Q: The target is an HPr family phosphocarrier protein from an unclassified Arthrobacter.

Target sequence: MYTRKATVAASVGLHARPAAVFVRAVNQTGLPVTLTKDGTAIVDGRSLLEVMSADFRHGTVVEIAVGTCDADEKAIRKAVDHLADLLHTDLTDPS

Starting minibinder: SKEEKELKKEYIEYLKELIKYIKKLIKKKSKEKDSKLSKKELEEILENAKIIVEEFKNRKKVSEKEMEKVSDIFADLIKLVQ

Co-folded model of the target and the binder:
Amino acid sequence: MYTRKATVAASVGLHARPAAVFVRAVNQTGLPVTLTKDGTAIVDGRSLLEVMSADFRHGTVVEIAVGTCDADEKAIRKAVDHLADLLHTDLTDPS
Amino acid sequence: SKEEKELKKEYIEYLKELIKYIKKLIKKKSKEKDSKLSKKELEEILENAKIIVEEFKNRKKVSEKEMEKVSDIFADLIKLVQ
């Protein structure tokens, strides 16, 4: 239901280390986060393999959503907003 | 299919050999005083490679296109260590 669009700011895209940083953040939410671009196939944001394989390049607009779960709506909004803000950084620092 | 299962098994062995190669590169790089990547960063690259192998092993079906994408990811990880 709640989704956010965010533009990949990392200059190398969600590839290698930026992908690992982002996927780690997704997994820390404990939520079934999904990513899509251009209305294409849904990517499991918890999977490093799927995220790297999807080739989210610099400047790509990514839609962040949460799949079916029992989580509170406030927690979902907070997680989605956090991940969208994170995509707007240069994900080169491990944290 | 039986052919897909056998190809997957052979490919997983190949990926395990690439992980051994990455470990050797990290050992070599950790001895270099002017290395651009820290020991922690090098170990993170190795951990990412291991995670990708585990995710690949758990997939029920594997296409040649998926194997090519995994190979490209490993090539990128190796370049980061080199």

A: All structures and binding outcomes discussed here are computed predictions, not measurements.

Q: What does I52V do in the binder's second helix?

A: It is predicted to improve binding and becomes the reference. The starting design has no reliable placement on the target, whereas this mutant settles with V52 grazing target L48 and L49. The shorter side chain may let the helix seat against these leucines.

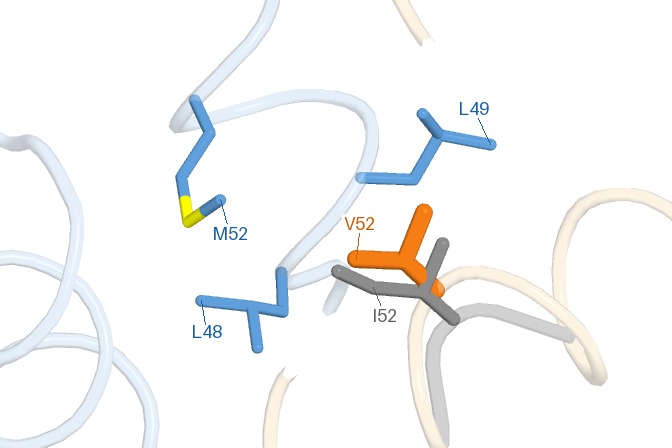
I52V near target L48, L49 and M52, with the old side chain gray, the new one orange and target residues blue. These views use one predicted model apiece and draw its polar contacts as dashes; the discussion ignores those that don't recur across predictions.

Q: And E41P, in the same helix?

A: Predicted binding is far weaker. Binder E41 forms a salt bridge with target R17, and the mutant cannot be placed confidently. Proline removes the charge and a backbone hydrogen bond donor, and either loss could matter.

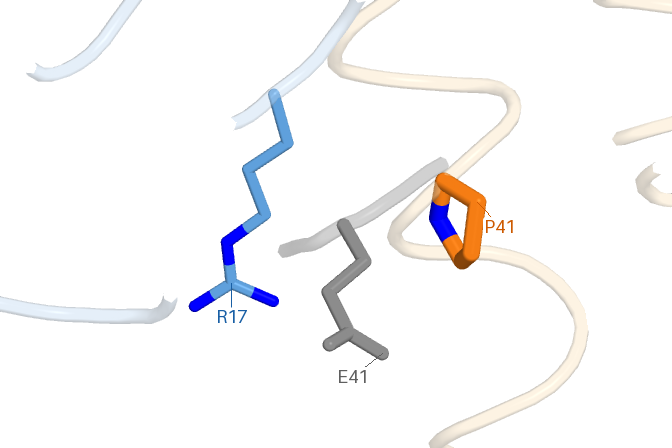
E41P overlaid on the reference pose, with target R17.

Q: What about K69I in helix 3?

A: This is a much poorer predicted binder. Binder K69 rests against target S53, and with isoleucine the docking becomes uncertain. A long, flexible side chain with a polar tip may suit that serine better than a branched hydrocarbon.

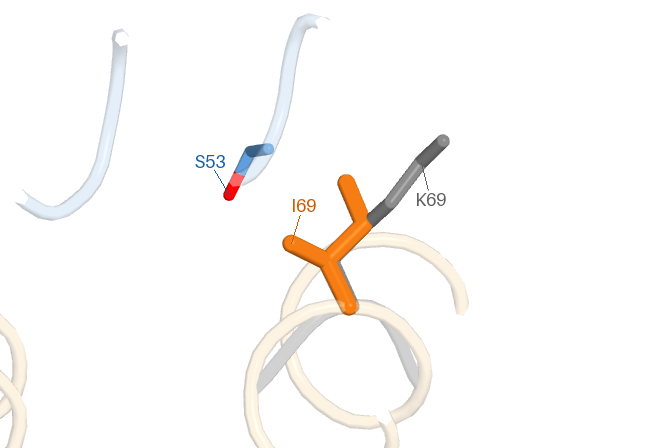
K69I overlaid on the reference pose, with target S53.

Q: How does K40R/F56V/E66D fare?

A: It is predicted to destabilize the complex greatly, leaving no dependable pose. In the reference, binder K40 makes no lasting contact, while F56 and E66 brush target L49. Shortening both may leave that leucine uncovered, though the three effects cannot be separated.

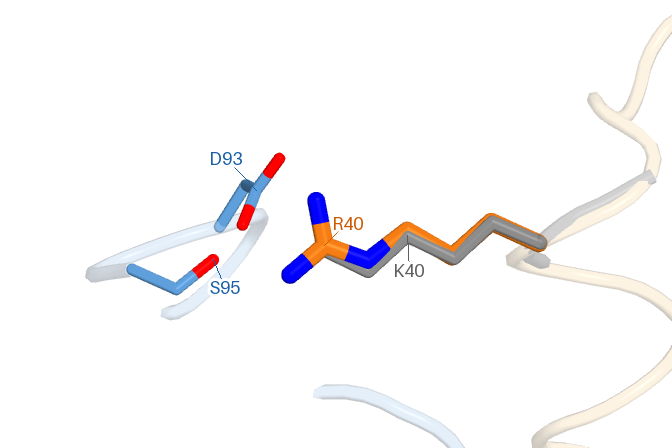
K40R overlaid on the reference pose, with target D93 and S95.

Q: And E41A/I51V/E66L?

A: The mutant is expected to be a weaker binder, and its placement is unresolved. It gives up binder E41's salt bridge to target R17, trims I51 where it meets target L48, and replaces E66 beside target L49. Both mutants lacking E41 fare poorly, which suggests that its charge helps without proving it.

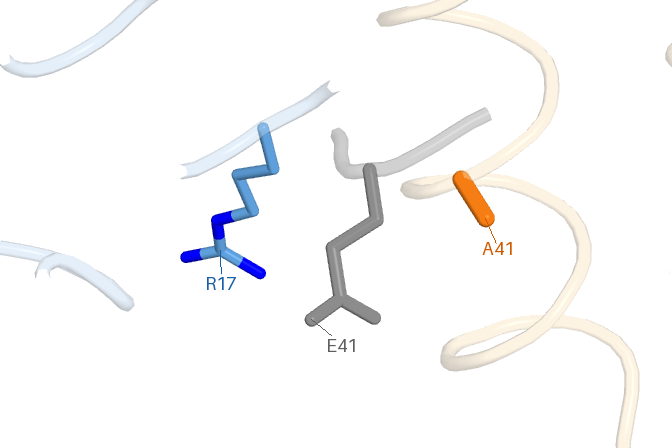
E41A overlaid on the reference pose, with target R17.

Q: What happens with N48I in helix 2?

A: Predicted binding is far stronger, making this the new reference. The asparagine hydrogen-bonds to the backbone of target A16 and leans on target L48. Isoleucine gives up that bond but nestles among target A16, R17, A20, L48 and M52. Binder E44 also gains contact with target R17, and E55 with target L48. Filling this largely nonpolar patch appears to be worth more than the hydrogen bond.

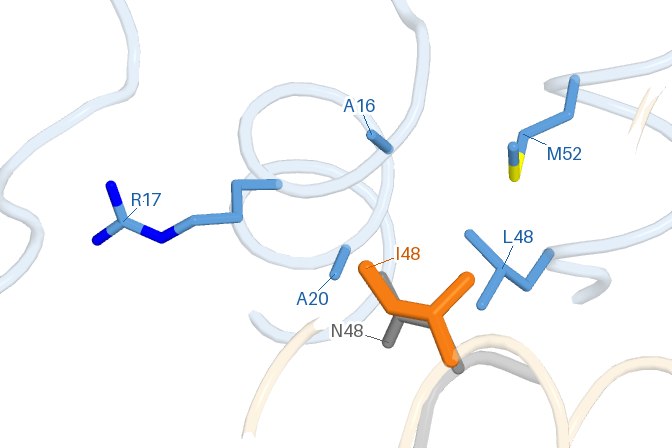
N48I with target A16, R17, A20, L48 and M52.

Q: What comes of K40E/E66M/V70T?

A: It is a better predicted binder, and all three substitutions carry forward. Binder M66 lies against target L49, where the glutamate has no lasting contact in the preceding reference. T70 touches that leucine less than valine does, and position 40 stays off the target. Binder V52 and F56 now press on target L48 and L49, respectively. Better nonpolar cover for the leucines is plausible, but no single substitution can take the credit.

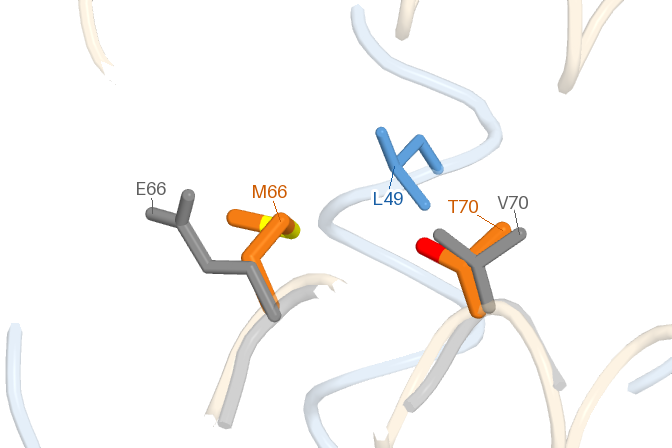
V70T and E66M with target L49.

Q: What is the effect of I51T?

A: Predicted binding is essentially unchanged, so the reference keeps I51. Both side chains contact target L48. Threonine is also branched and retains a methyl group, which may be enough here.

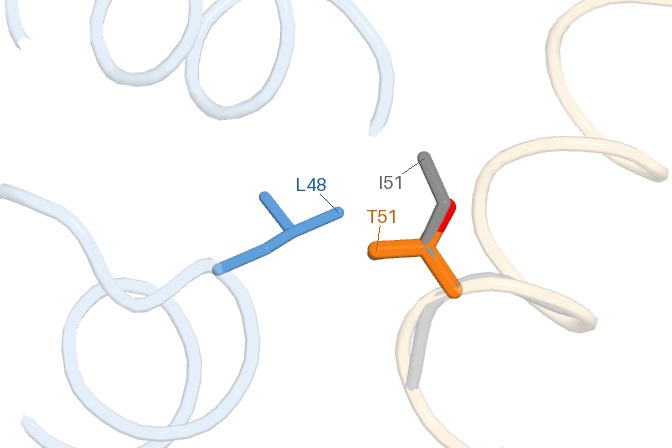
I51T with target L48.

Q: And K50E on the binder?

A: It makes little difference to predicted binding and is not kept. Neither side chain on this part of helix 2 engages the target, which probably explains why the charge reversal is tolerated.

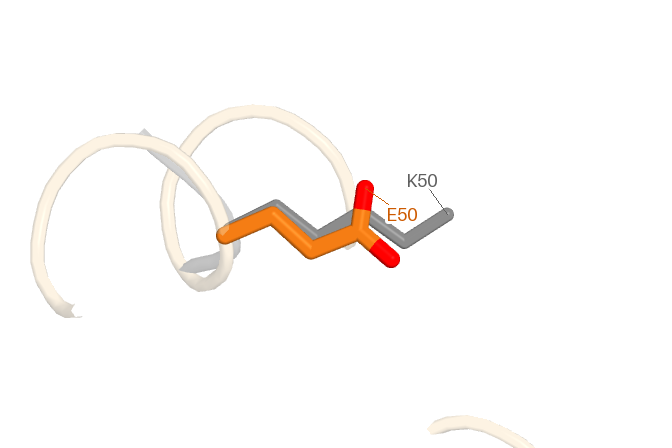
K50E, with no target residue close enough to draw.

Q: How about I48L?

A: It is predicted to impair binding severely. The binder's leucine still meets target A16 and L48 but loses isoleucine's contact with target A20. Since the two are isomers, shape seems to matter as well as hydrophobicity: branching next to the backbone may fit this patch better.

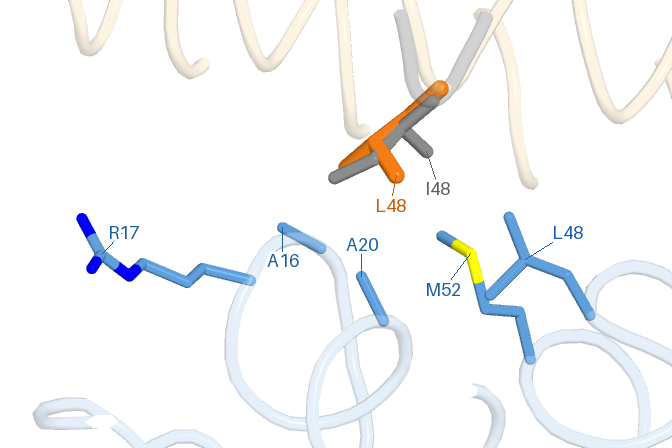
I48L with target A16, R17, A20, L48 and M52.

Q: What does E44D/V53L/K57I give?

A: A much weaker binder is expected. Binder D44 preserves the glutamate's packing and salt bridge with target R17, and positions 53 and 57 stay clear of the target. Binder K69 even gains a salt bridge to target D55, and I73 reaches target H15. These contacts do not explain the decline.

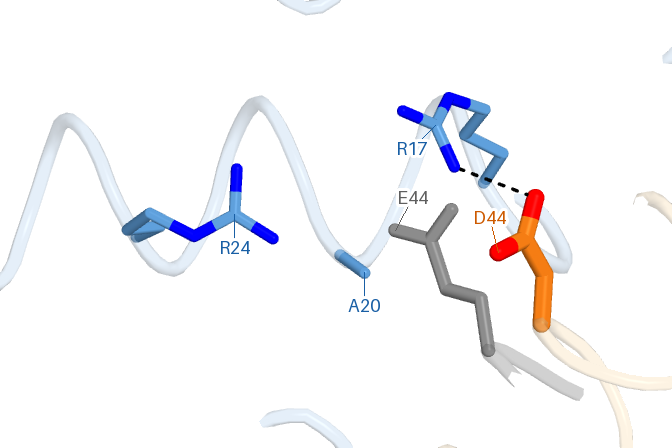
E44D with target R17, A20 and R24.

Q: And I26V, in helix 1?

A: Predicted binding stays about level, and the reference stands. Neither residue holds a contact with the target, so the lost carbon apparently matters little.

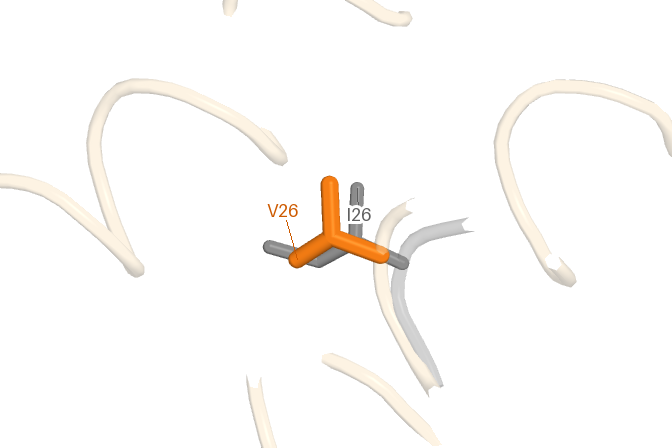
I26V, with no target residue near enough to show.

Q: How does F56Y/K69F/I73V behave?

A: It is predicted to destabilize the complex markedly. Binder Y56 only skims target L49, which phenylalanine contacts fully, and E55 loses its packing against that leucine. F69 still meets target S53, while V73 touches target L49, M52 and S53 rather than M52 alone. Poorer packing at position 56 or the loss of K69 could contribute, but neither is isolated.

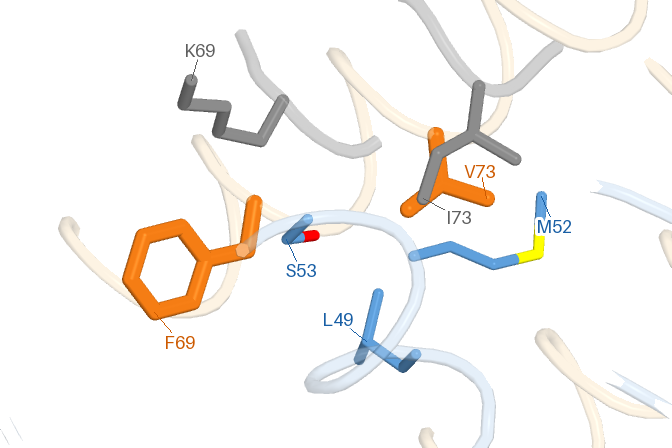
I73V and K69F with target L49, M52 and S53.

Q: What about K2N/E44D/E64K?

A: The mutant and the reference are comparable predicted binders, so nothing carries forward. Binder positions 2 and 64 are off the interface, D44 keeps the salt bridge to target R17, and E41 and I48 gain packing against that arginine. Aspartate seems acceptable at 44, which points toward V53L or K57I as the trouble in the earlier E44D mutant.

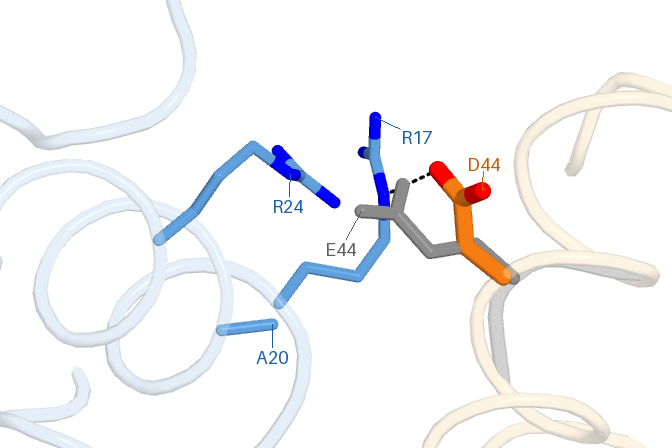
E44D alongside target R17, A20 and R24.

Q: And I48Q/R59K/T70V?

A: This mutant is a far poorer predicted binder, with no trustworthy docking. It puts a polar amide where binder I48 meets target A16, A20 and L48. It also replaces R59, a loop residue salt-bridged to target E50, and restores valine at 70 near target L49. Given the other results at 48, glutamine is the likeliest cause, though the others may contribute.

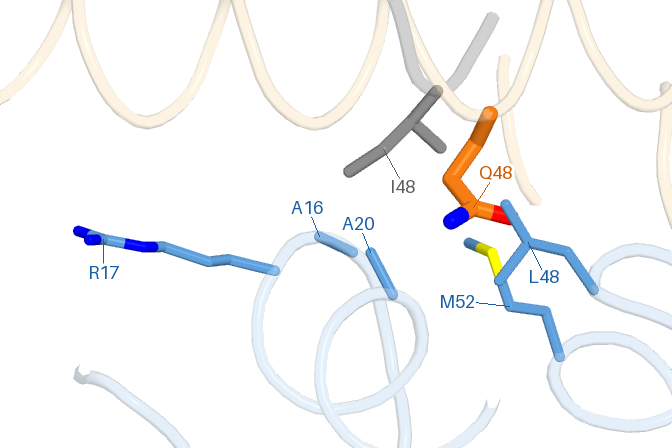
I48Q overlaid on the reference pose, with target A16, R17, A20, L48 and M52.

Q: What does F56E do?

A: It is predicted to impair binding sharply. Glutamate still reaches target L49, but binder V52, E55 and L77 lose their packing against target L48, L49 and A16, respectively. Replacing an aromatic ring with a charge beside a leucine seems to loosen the wider interface.

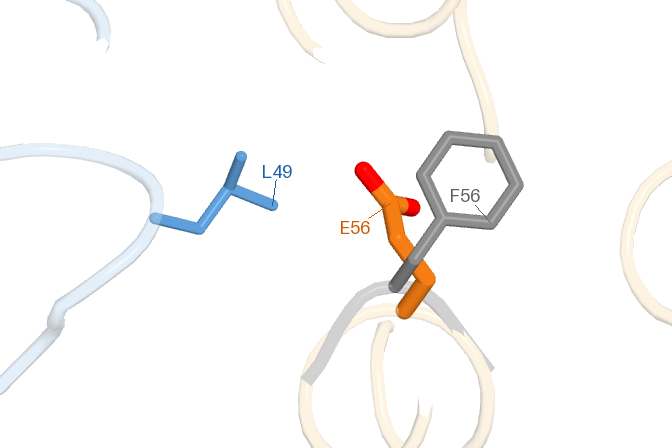
F56E with target L49.

Q: Which design comes out best overall?

A: The one combining K40E/N48I/I52V/E66M/V70T. It is a far better predicted binder than the starting design and has a confidently modelled interface.

Final sequence: SKEEKELKKEYIEYLKELIKYIKKLIKKKSKEKDSKLSKEELEEILEIAKIVVEEFKNRKKVSEKMMEKTSDIFADLIKLVQ

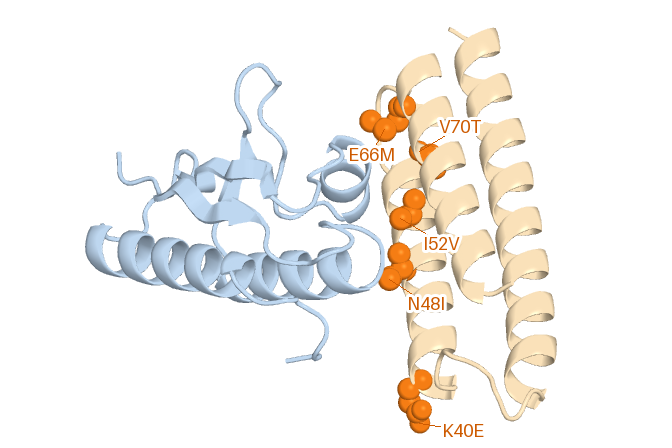
The whole final complex, with the target pale blue, the binder pale orange and the side chains that differ from the start as orange spheres.

Q: What does this target want from a binder?

A: The predictions favor a closely fitted nonpolar core on helices 2 and 3. The clearest preference is isoleucine at binder position 48, against target A16, A20 and L48. Valine at 52 and isoleucine or threonine at 51 also meet target L48, while F56 and M66 cover target L49. Binder I73 on target M52 and L77 on target A16 extend the core, though neither is tested alone.

Around it, the models favor complementary polar residues: E41 and an acid at 44 for target R17, R59 for target E50, and K69 against target S53. Binder E55, never varied, hydrogen-bonds to target S47 and the backbone of target L48 and L49.

The predictions argue against leucine or an amide at binder position 48, glutamate at 56, proline at 41 and isoleucine at 69. Substitutions away from the interface often leave predicted binding unchanged, but the mutant carrying V53L and K57I suggests caution even there.